Interviewer: The target is acyl carrier protein from Pseudomonas: MDNEALRNKLNVMIAEQLGISEQEVSRGYGGYGHTLENLGADEYDIISLLMALSGEFGISISDEDAQTLDTPKAIYEYILKQTKG

The starting binder is this minibinder: SSVEWIRQNRQRITAENLSLEELRGIRDQLEEGFEEFLEEAEEDIEEAEEAGDEEAVRAAEWAALYEFSQFMSMFGHLERVMAKKEAEEQ

Modelled complex:
Amino acid sequence: MDNEALRNKLNVMIAEQLGISEQEVSRGYGGYGHTLENLGADEYDIISLLMALSGEFGISISDEDAQTLDTPKAIYEYILKQTKG
Amino acid sequence: SSVEWIRQNRQRITAENLSLEELRGIRDQLEEGFEEFLEEAEEDIEEAEEAGDEEAVRAAEWAALYEFSQFMSMFGHLERVMAKKEAEEQ
């Protein structure tokens, strides 16, 4: 999966979990990083999202790493690192 | 699942789009689905445990945690929307 396809799939998953548009998620990458909390996520949204991401990408996300995944950009970079090396 | 419609329509479940009565109806449906989920999840885990199938136990527990988190997220969303609605309409 190339980087653009990964970002698009991640944006779909975040948008679906939070009930917001993909455009709203996508603007969070635009340099003024919006936290998942700023996009409307509560703690259960984040738990569900990370569980869904673990299943979708075949990765294991430790509790320590999960604490650093507070923006769409952080999640995207983490998945890139875990899946591409 | 019985809650899939609510999750897929989260963007439309807003204080602007729905009346307080409609929001209460959605919450009633979610509460009913949650109670049914709790009973089903408990039974699934117990059956896996009684069978001694460790892989089945872990799968049932994972599924239960995922669904539980989805329910809690949706309850939180509804609570926030209803609070906003009451502040604007009361």

Designer: All structures and binding effects here are computed, not measured.

Interviewer: The first design changes binder tyrosine 66 to asparagine and methionine 72 to tyrosine. Tyr66 rests against the target's Ser48 and Met51, and Met72 against its Tyr44. Is that favourable?

Designer: No, it is predicted to be strongly unfavourable, with no reliable bound structure. Asparagine may cover Met51 poorly, but either mutation could be responsible. The start remains the baseline.

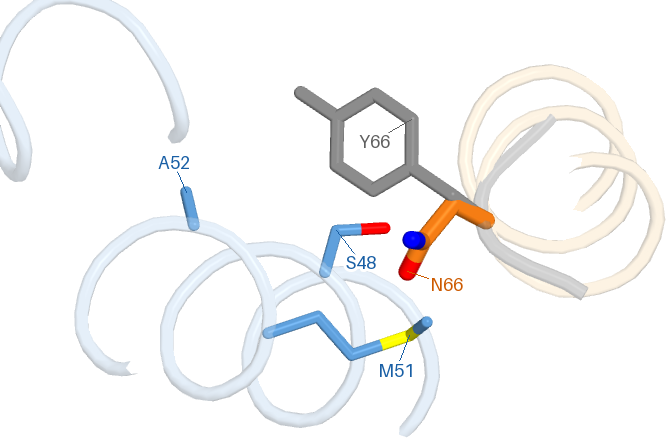
Tyrosine 66 to asparagine, overlaid on the baseline pose near Ser48 and Met51, with the old side chain gray, the new orange and target residues blue. Here and below, any dashes link polar atoms that lie close in one sampled model; the description keeps to bonds found in a majority of the models.

Interviewer: Binder Gln11 touches target Gly19, and Ser69 touches target Ile47. Do glutamine 11 to lysine and serine 69 to alanine improve recognition?

Designer: No, predicted recognition worsens. Both residues keep their partners, so the contacts don't explain it.

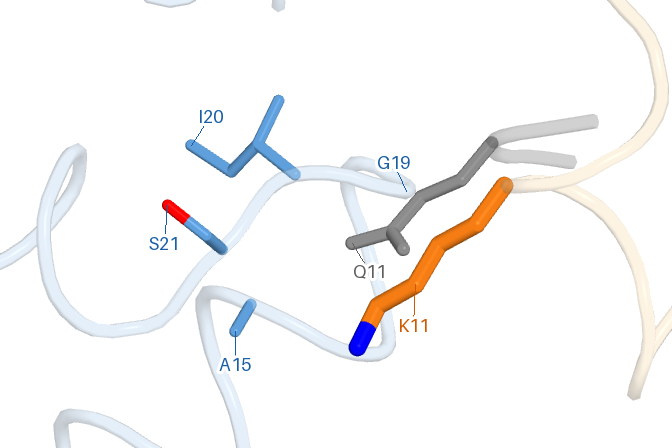
Glutamine 11 to lysine near target Gly19, Ile20 and Ser21.

Interviewer: What happens with serine 69 to valine alone, at that Ile47 contact?

Designer: Predicted binding gets weaker. Val69 reaches target Tyr44, Ile47 and Ser48, and polar contacts form elsewhere, but binder Tyr66 loses target Ser48. Valine branches close to the backbone, which may fit this helix poorly.

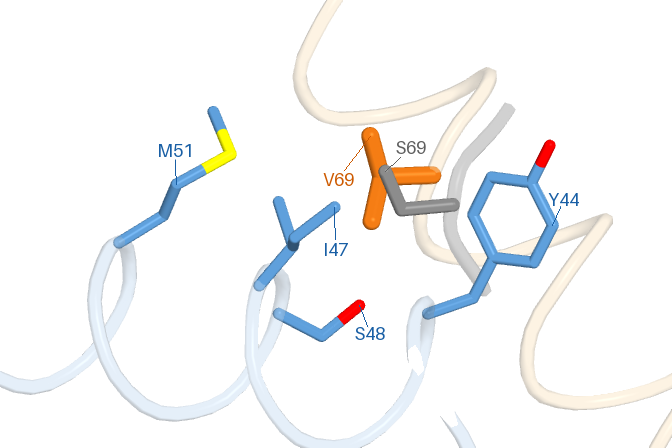
Serine 69 to valine among target Tyr44, Ile47, Ser48 and Met51.

Interviewer: Which way does affinity move with glutamine 11 to arginine and methionine 72 to serine, at the target's Gly19 and Tyr44 respectively?

Designer: Downward, in the prediction. Arg11 adds target Ile20, and Ser72 still touches Tyr44. Serine may cover that ring less well, though its effect isn't isolated.

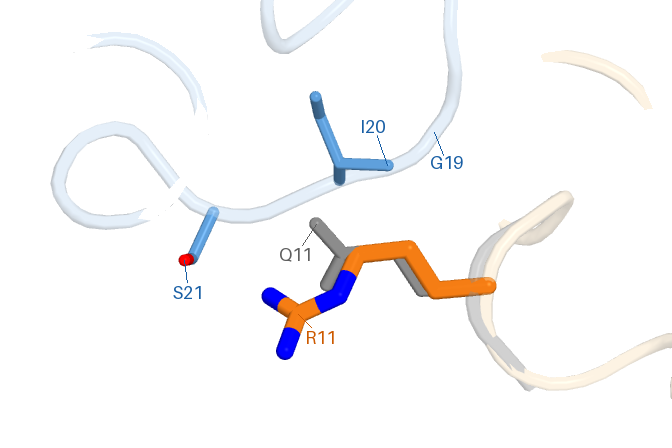
Glutamine 11 to arginine beside target Gly19, Ile20 and Ser21.

Interviewer: Is methionine 72 to tyrosine favourable by itself, facing target Tyr44?

Designer: No, it is predicted to be very unfavourable, leaving no trustworthy pose. Flexible methionine may fit against Tyr44 in a way a rigid ring cannot. This mutation alone could account for the first design's result.

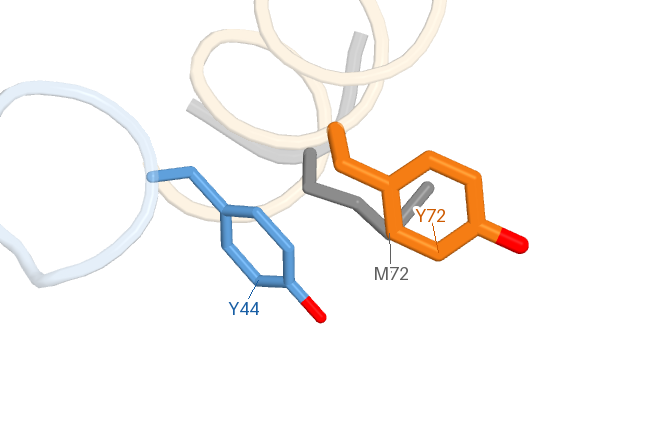
Methionine 72 to tyrosine beside target Tyr44.

Interviewer: Binder Ser73 touches target Tyr44 and hydrogen-bonds to Asp45, while Arg80 forms a salt bridge with target Asp42. Do serine 73 to phenylalanine and arginine 80 to histidine improve recognition?

Designer: No, computed recognition worsens sharply, with no credible complex. Phenylalanine lacks the hydroxyl and histidine is mostly uncharged, so both links to these aspartates may suffer.

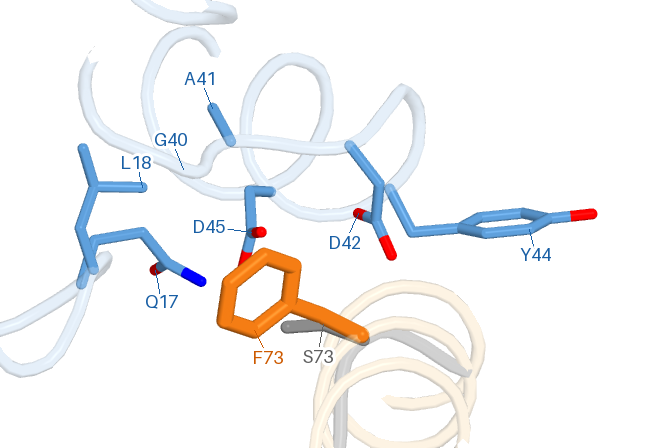
Serine 73 to phenylalanine, overlaid on the baseline pose near target Asp42, Tyr44 and Asp45.

Interviewer: Binder Arg10 hydrogen-bonds to the target's Gln17 and Leu18 backbone, touches Leu18 and Gly19, and pairs with Asp45, Ser73's partner. What happens with arginine 10 to glutamate and serine 73 to arginine?

Designer: Predicted binding gets much weaker, and the placement is uncertain. Glutamate could repel Asp45, and arginine could crowd position 73.

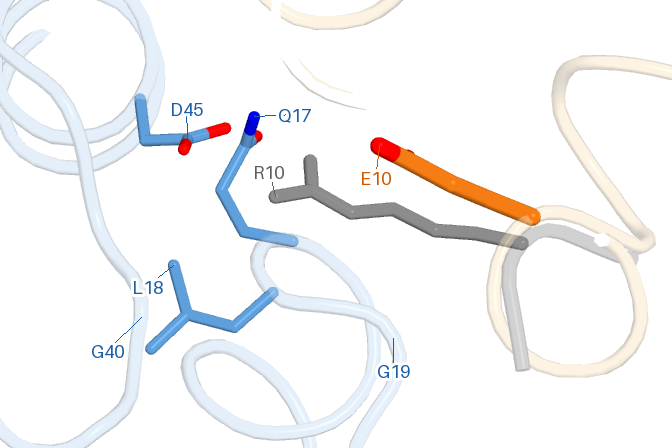
Arginine 10 to glutamate, overlaid on the baseline pose near target Gln17, Leu18 and Asp45.

Interviewer: Where does affinity go with glutamine 11 to arginine and serine 69 to leucine, at the target's Gly19 and Ile47 respectively?

Designer: Upward, by prediction, making this the baseline. Arg11 touches target Gly19 and Ile20, and Leu69 spans Tyr44, Ile47 and Ser48. Binder Gln70 gains a hydrogen bond to Ser48, while Ser73 packs less. Leucine branches farther out than valine and may suit this largely hydrophobic patch, but neither mutation is isolated.

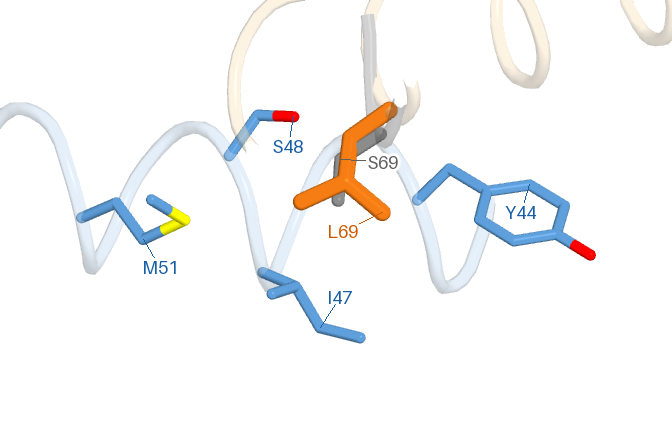
Serine 69 to leucine among target Tyr44, Ile47, Ser48 and Met51.

Interviewer: Are arginine 10 to glutamate and leucine 69 to glycine favourable? Arg10 holds the target's Gln17 to Gly19 stretch and Asp45, and Leu69 covers that patch.

Designer: No, they are predicted to be highly unfavourable. The binder sits differently, with Glu10 making no lasting contact and Gly69 only grazing target Ile47 and Met51. Losing both a salt bridge and hydrophobic packing probably unseats it.

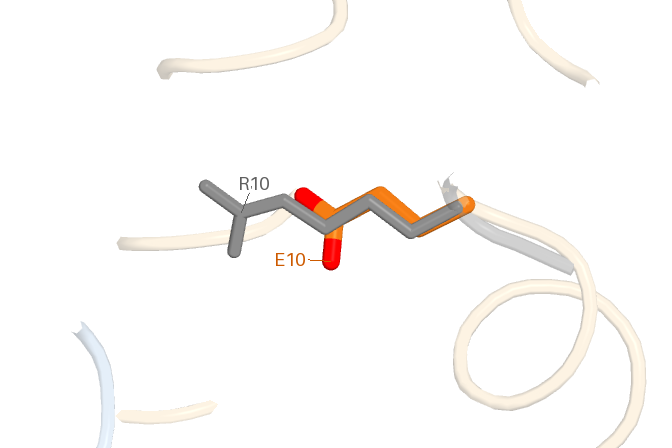
Arginine 10 to glutamate, with the old binder overlaid on the new pose and no target residue close enough to draw.

Interviewer: Does serine 73 to methionine, at the hydrogen bond to target Asp45, improve recognition?

Designer: No, modelled recognition is far worse, with no dependable pose. This single mutation suggests the site needs a small hydrogen-bond donor.

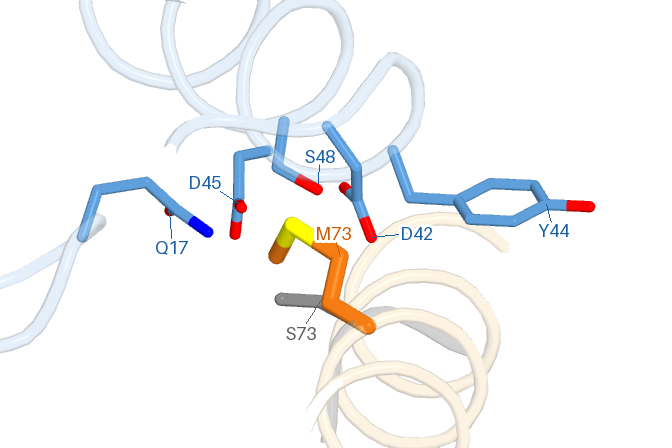
Serine 73 to methionine, overlaid on the baseline pose near target Tyr44 and Asp45.

Interviewer: What happens with arginine 11 to alanine and leucine 69 to aspartate? Arg11 touches target Gly19 and Ile20, and Leu69 touches Tyr44, Ile47 and Ser48.

Designer: Predicted binding weakens greatly, and no convincing complex emerges. Burying a charge against Ile47 is probably costly, though shortening residue 11 may contribute.

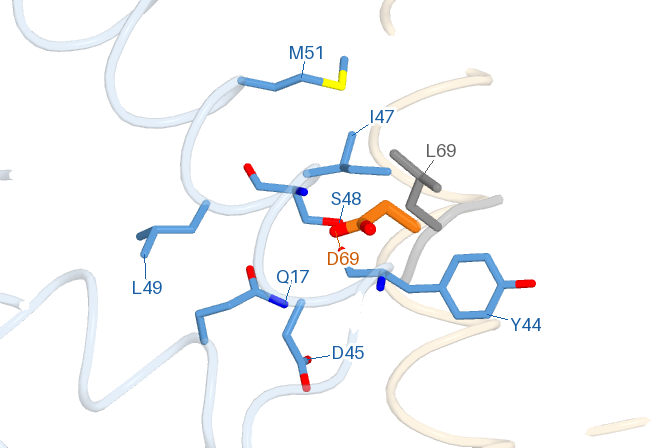
Leucine 69 to aspartate, overlaid on the baseline pose near target Tyr44, Ile47 and Ser48.

Interviewer: Binder Tyr66 lies against target Ser48 and Met51, and Gln70 hydrogen-bonds to Gln17 and Ser48. Which way does affinity move with tyrosine 66 to leucine and glutamine 70 to asparagine?

Designer: Steeply downward in the prediction, without a reliable pose. Both side chains shorten, so either might fall short of its partners.

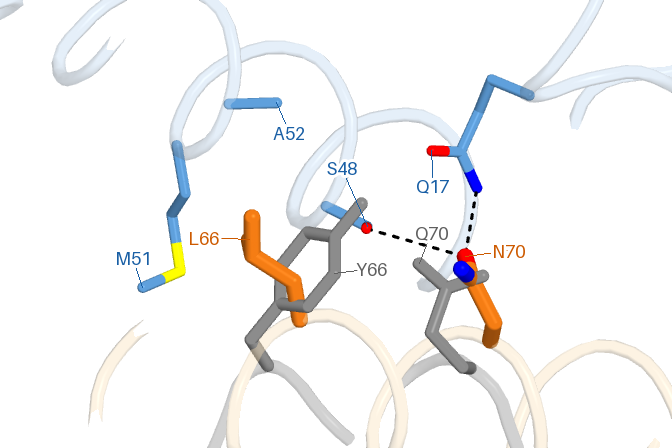
Tyrosine 66 to leucine and glutamine 70 to asparagine near target Gln17, Ser48 and Met51.

Interviewer: Are glycine 25 to alanine and glutamine 70 to methionine favourable? Gly25 has no stable target contact, and Gln70 makes those two hydrogen bonds.

Designer: Yes, they are predicted to be favourable, and become the baseline. Ala25 stays off the interface, Met70 only brushes target Gln17 and Ser48, and binder Ser73 regains target Tyr44. Those hydrogen bonds seem dispensable. Alanine may steady the binder's second helix, but the credit can't be divided.

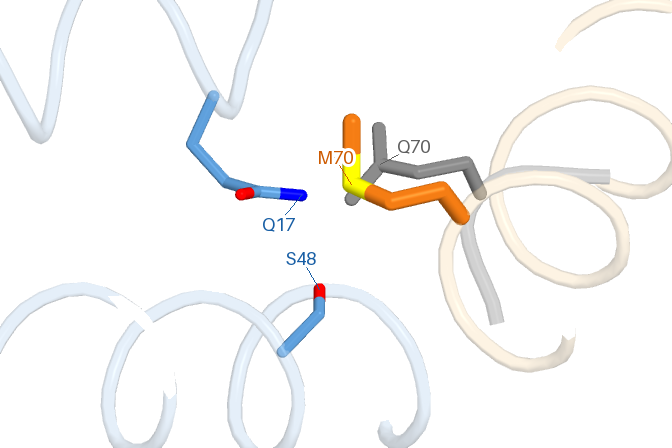
Glutamine 70 to methionine beside target Gln17 and Ser48.

Interviewer: Binder Thr14 has no persistent target contact. Does threonine 14 to glutamine improve recognition?

Designer: Yes, predicted recognition improves, so this is the new baseline. Gln14 packs against target Gly19, while binder Arg10 and Arg11 ease off it and Arg11 loses target Ser21. The longer side chain may reach this loop more easily.

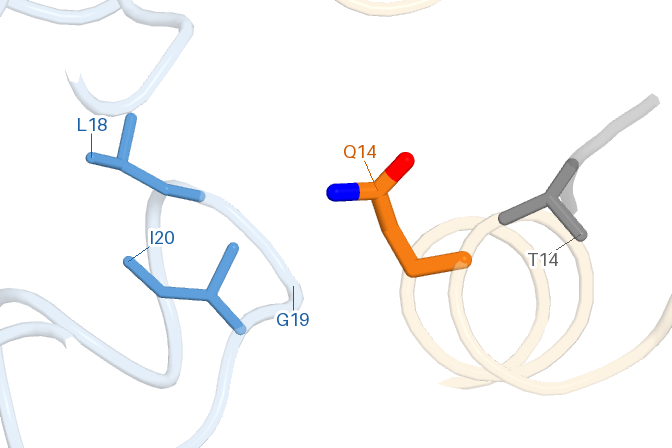
Threonine 14 to glutamine near target Leu18, Gly19 and Ile20, with the old binder overlaid on the new pose.

Interviewer: What happens with arginine 7 to methionine and tyrosine 66 to tryptophan? Arg7 grazes target Glu16, and Tyr66 rests on Ser48 and Met51.

Designer: Predicted binding gets far weaker, with no settled placement. Tryptophan may be too bulky, or losing a positive charge near Glu16 may matter.

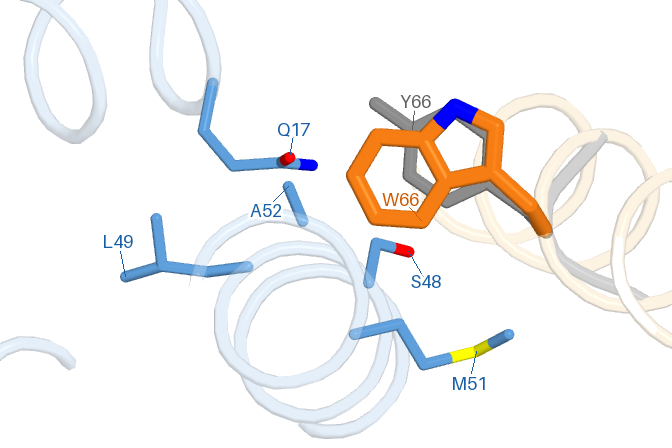
Tyrosine 66 to tryptophan, overlaid on the baseline pose near target Ser48, Met51 and Ala52.

Interviewer: Where does affinity go with tryptophan 62 to tyrosine, which sits against target Met51?

Designer: Predicted affinity stays about level. Tyr62 keeps the contact, so either ring seems adequate. The baseline retains tryptophan.

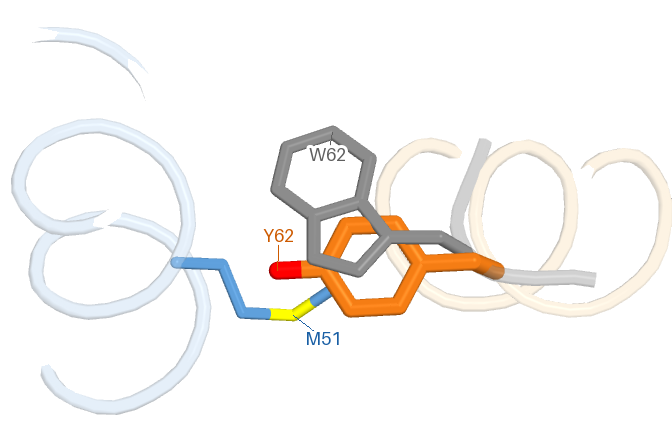
Tryptophan 62 to tyrosine beside target Met51.

Interviewer: Is methionine 70 to aspartate favourable, given its light contact with target Gln17 and Ser48?

Designer: No, it is predicted to be strongly unfavourable, giving no credible pose. A short, negative side chain may be poorly tolerated at this acidic target's interface.

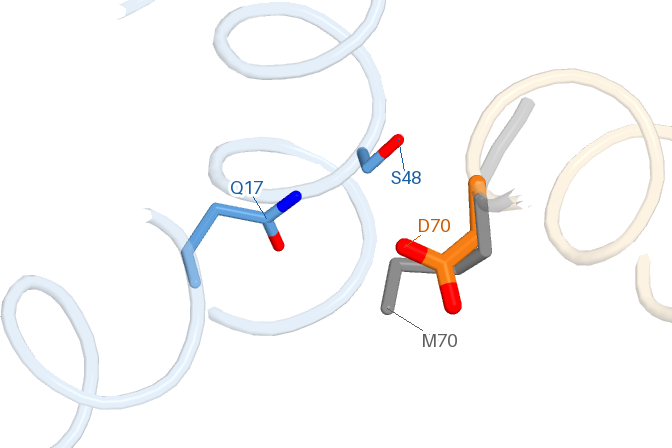
Methionine 70 to aspartate, overlaid on the baseline pose near target Gln17 and Ser48.

Interviewer: Binder Gln14 touches target Gly19, and Ser73 touches Tyr44 and hydrogen-bonds to Asp45. Do glutamine 14 to leucine and serine 73 to tyrosine improve recognition?

Designer: No, computed recognition falls sharply, with no trustworthy complex. That fits crowding at position 73, though Leu14 could contribute.

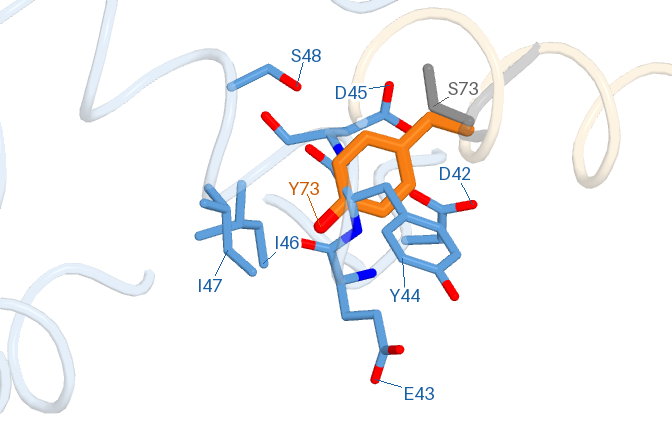
Serine 73 to tyrosine, overlaid on the baseline pose near target Asp42, Tyr44 and Asp45.

Interviewer: What happens with arginine 11 to phenylalanine and leucine 69 to isoleucine? Arg11 now just brushes target Gly19, while Leu69 covers Tyr44, Ile47 and Ser48.

Designer: Predicted binding gets much weaker, and the pose is unresolved. Isoleucine branches near the backbone like valine, hinting that shape matters, but Phe11 may also be responsible.

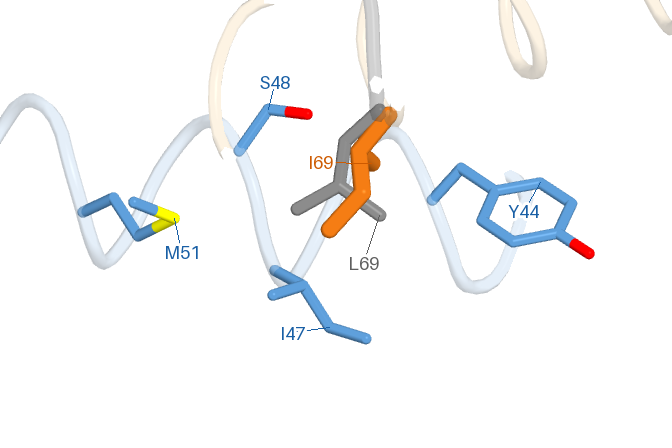
Leucine 69 to isoleucine, overlaid on the baseline pose near target Tyr44, Ile47 and Ser48.

Interviewer: Which design is best overall?

Designer: The one carrying glutamine 11 to arginine, threonine 14 to glutamine, glycine 25 to alanine, serine 69 to leucine and glutamine 70 to methionine. It is predicted to bind far better than the start, with a confidently modelled interface.

Its sequence is: SSVEWIRQNRRRIQAENLSLEELRAIRDQLEEGFEEFLEEAEEDIEEAEEAGDEEAVRAAEWAALYEFLMFMSMFGHLERVMAKKEAEEQ

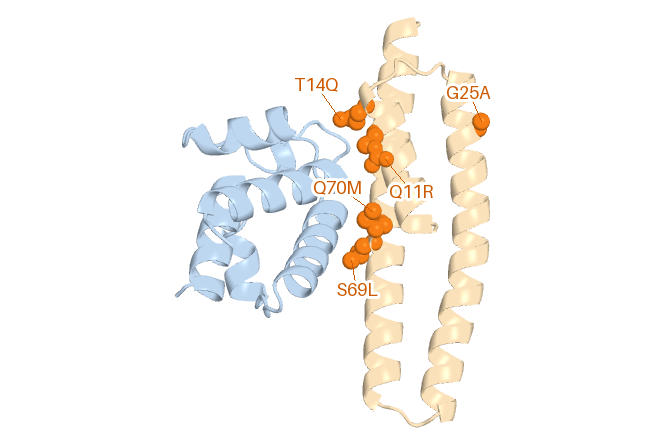
The final complex, with the target pale blue, the binder pale orange and side chains that differ from the start as orange spheres.

Interviewer: What does this target want from a binder?

Designer: The predictions favour hydrophobic packing from the binder's third helix: an aromatic ring at 62, Leu65 and Tyr66 against target Met51, Leu69 across target Tyr44, Ile47 and Ser48, and flexible Met72 against Tyr44. Alongside, they favour small, polar Ser73 and positive Arg10 at target Asp45, Arg80 at target Asp42, and Gln14 reaching target Gly19.

They disfavour bulk at binder position 73, tyrosine at 72 and aspartate at 70. Valine at 69 also loses. With less certainty, because those mutations come in pairs, they argue against acidic residues at 10 or 69, isoleucine at 69, and replacing Tyr66.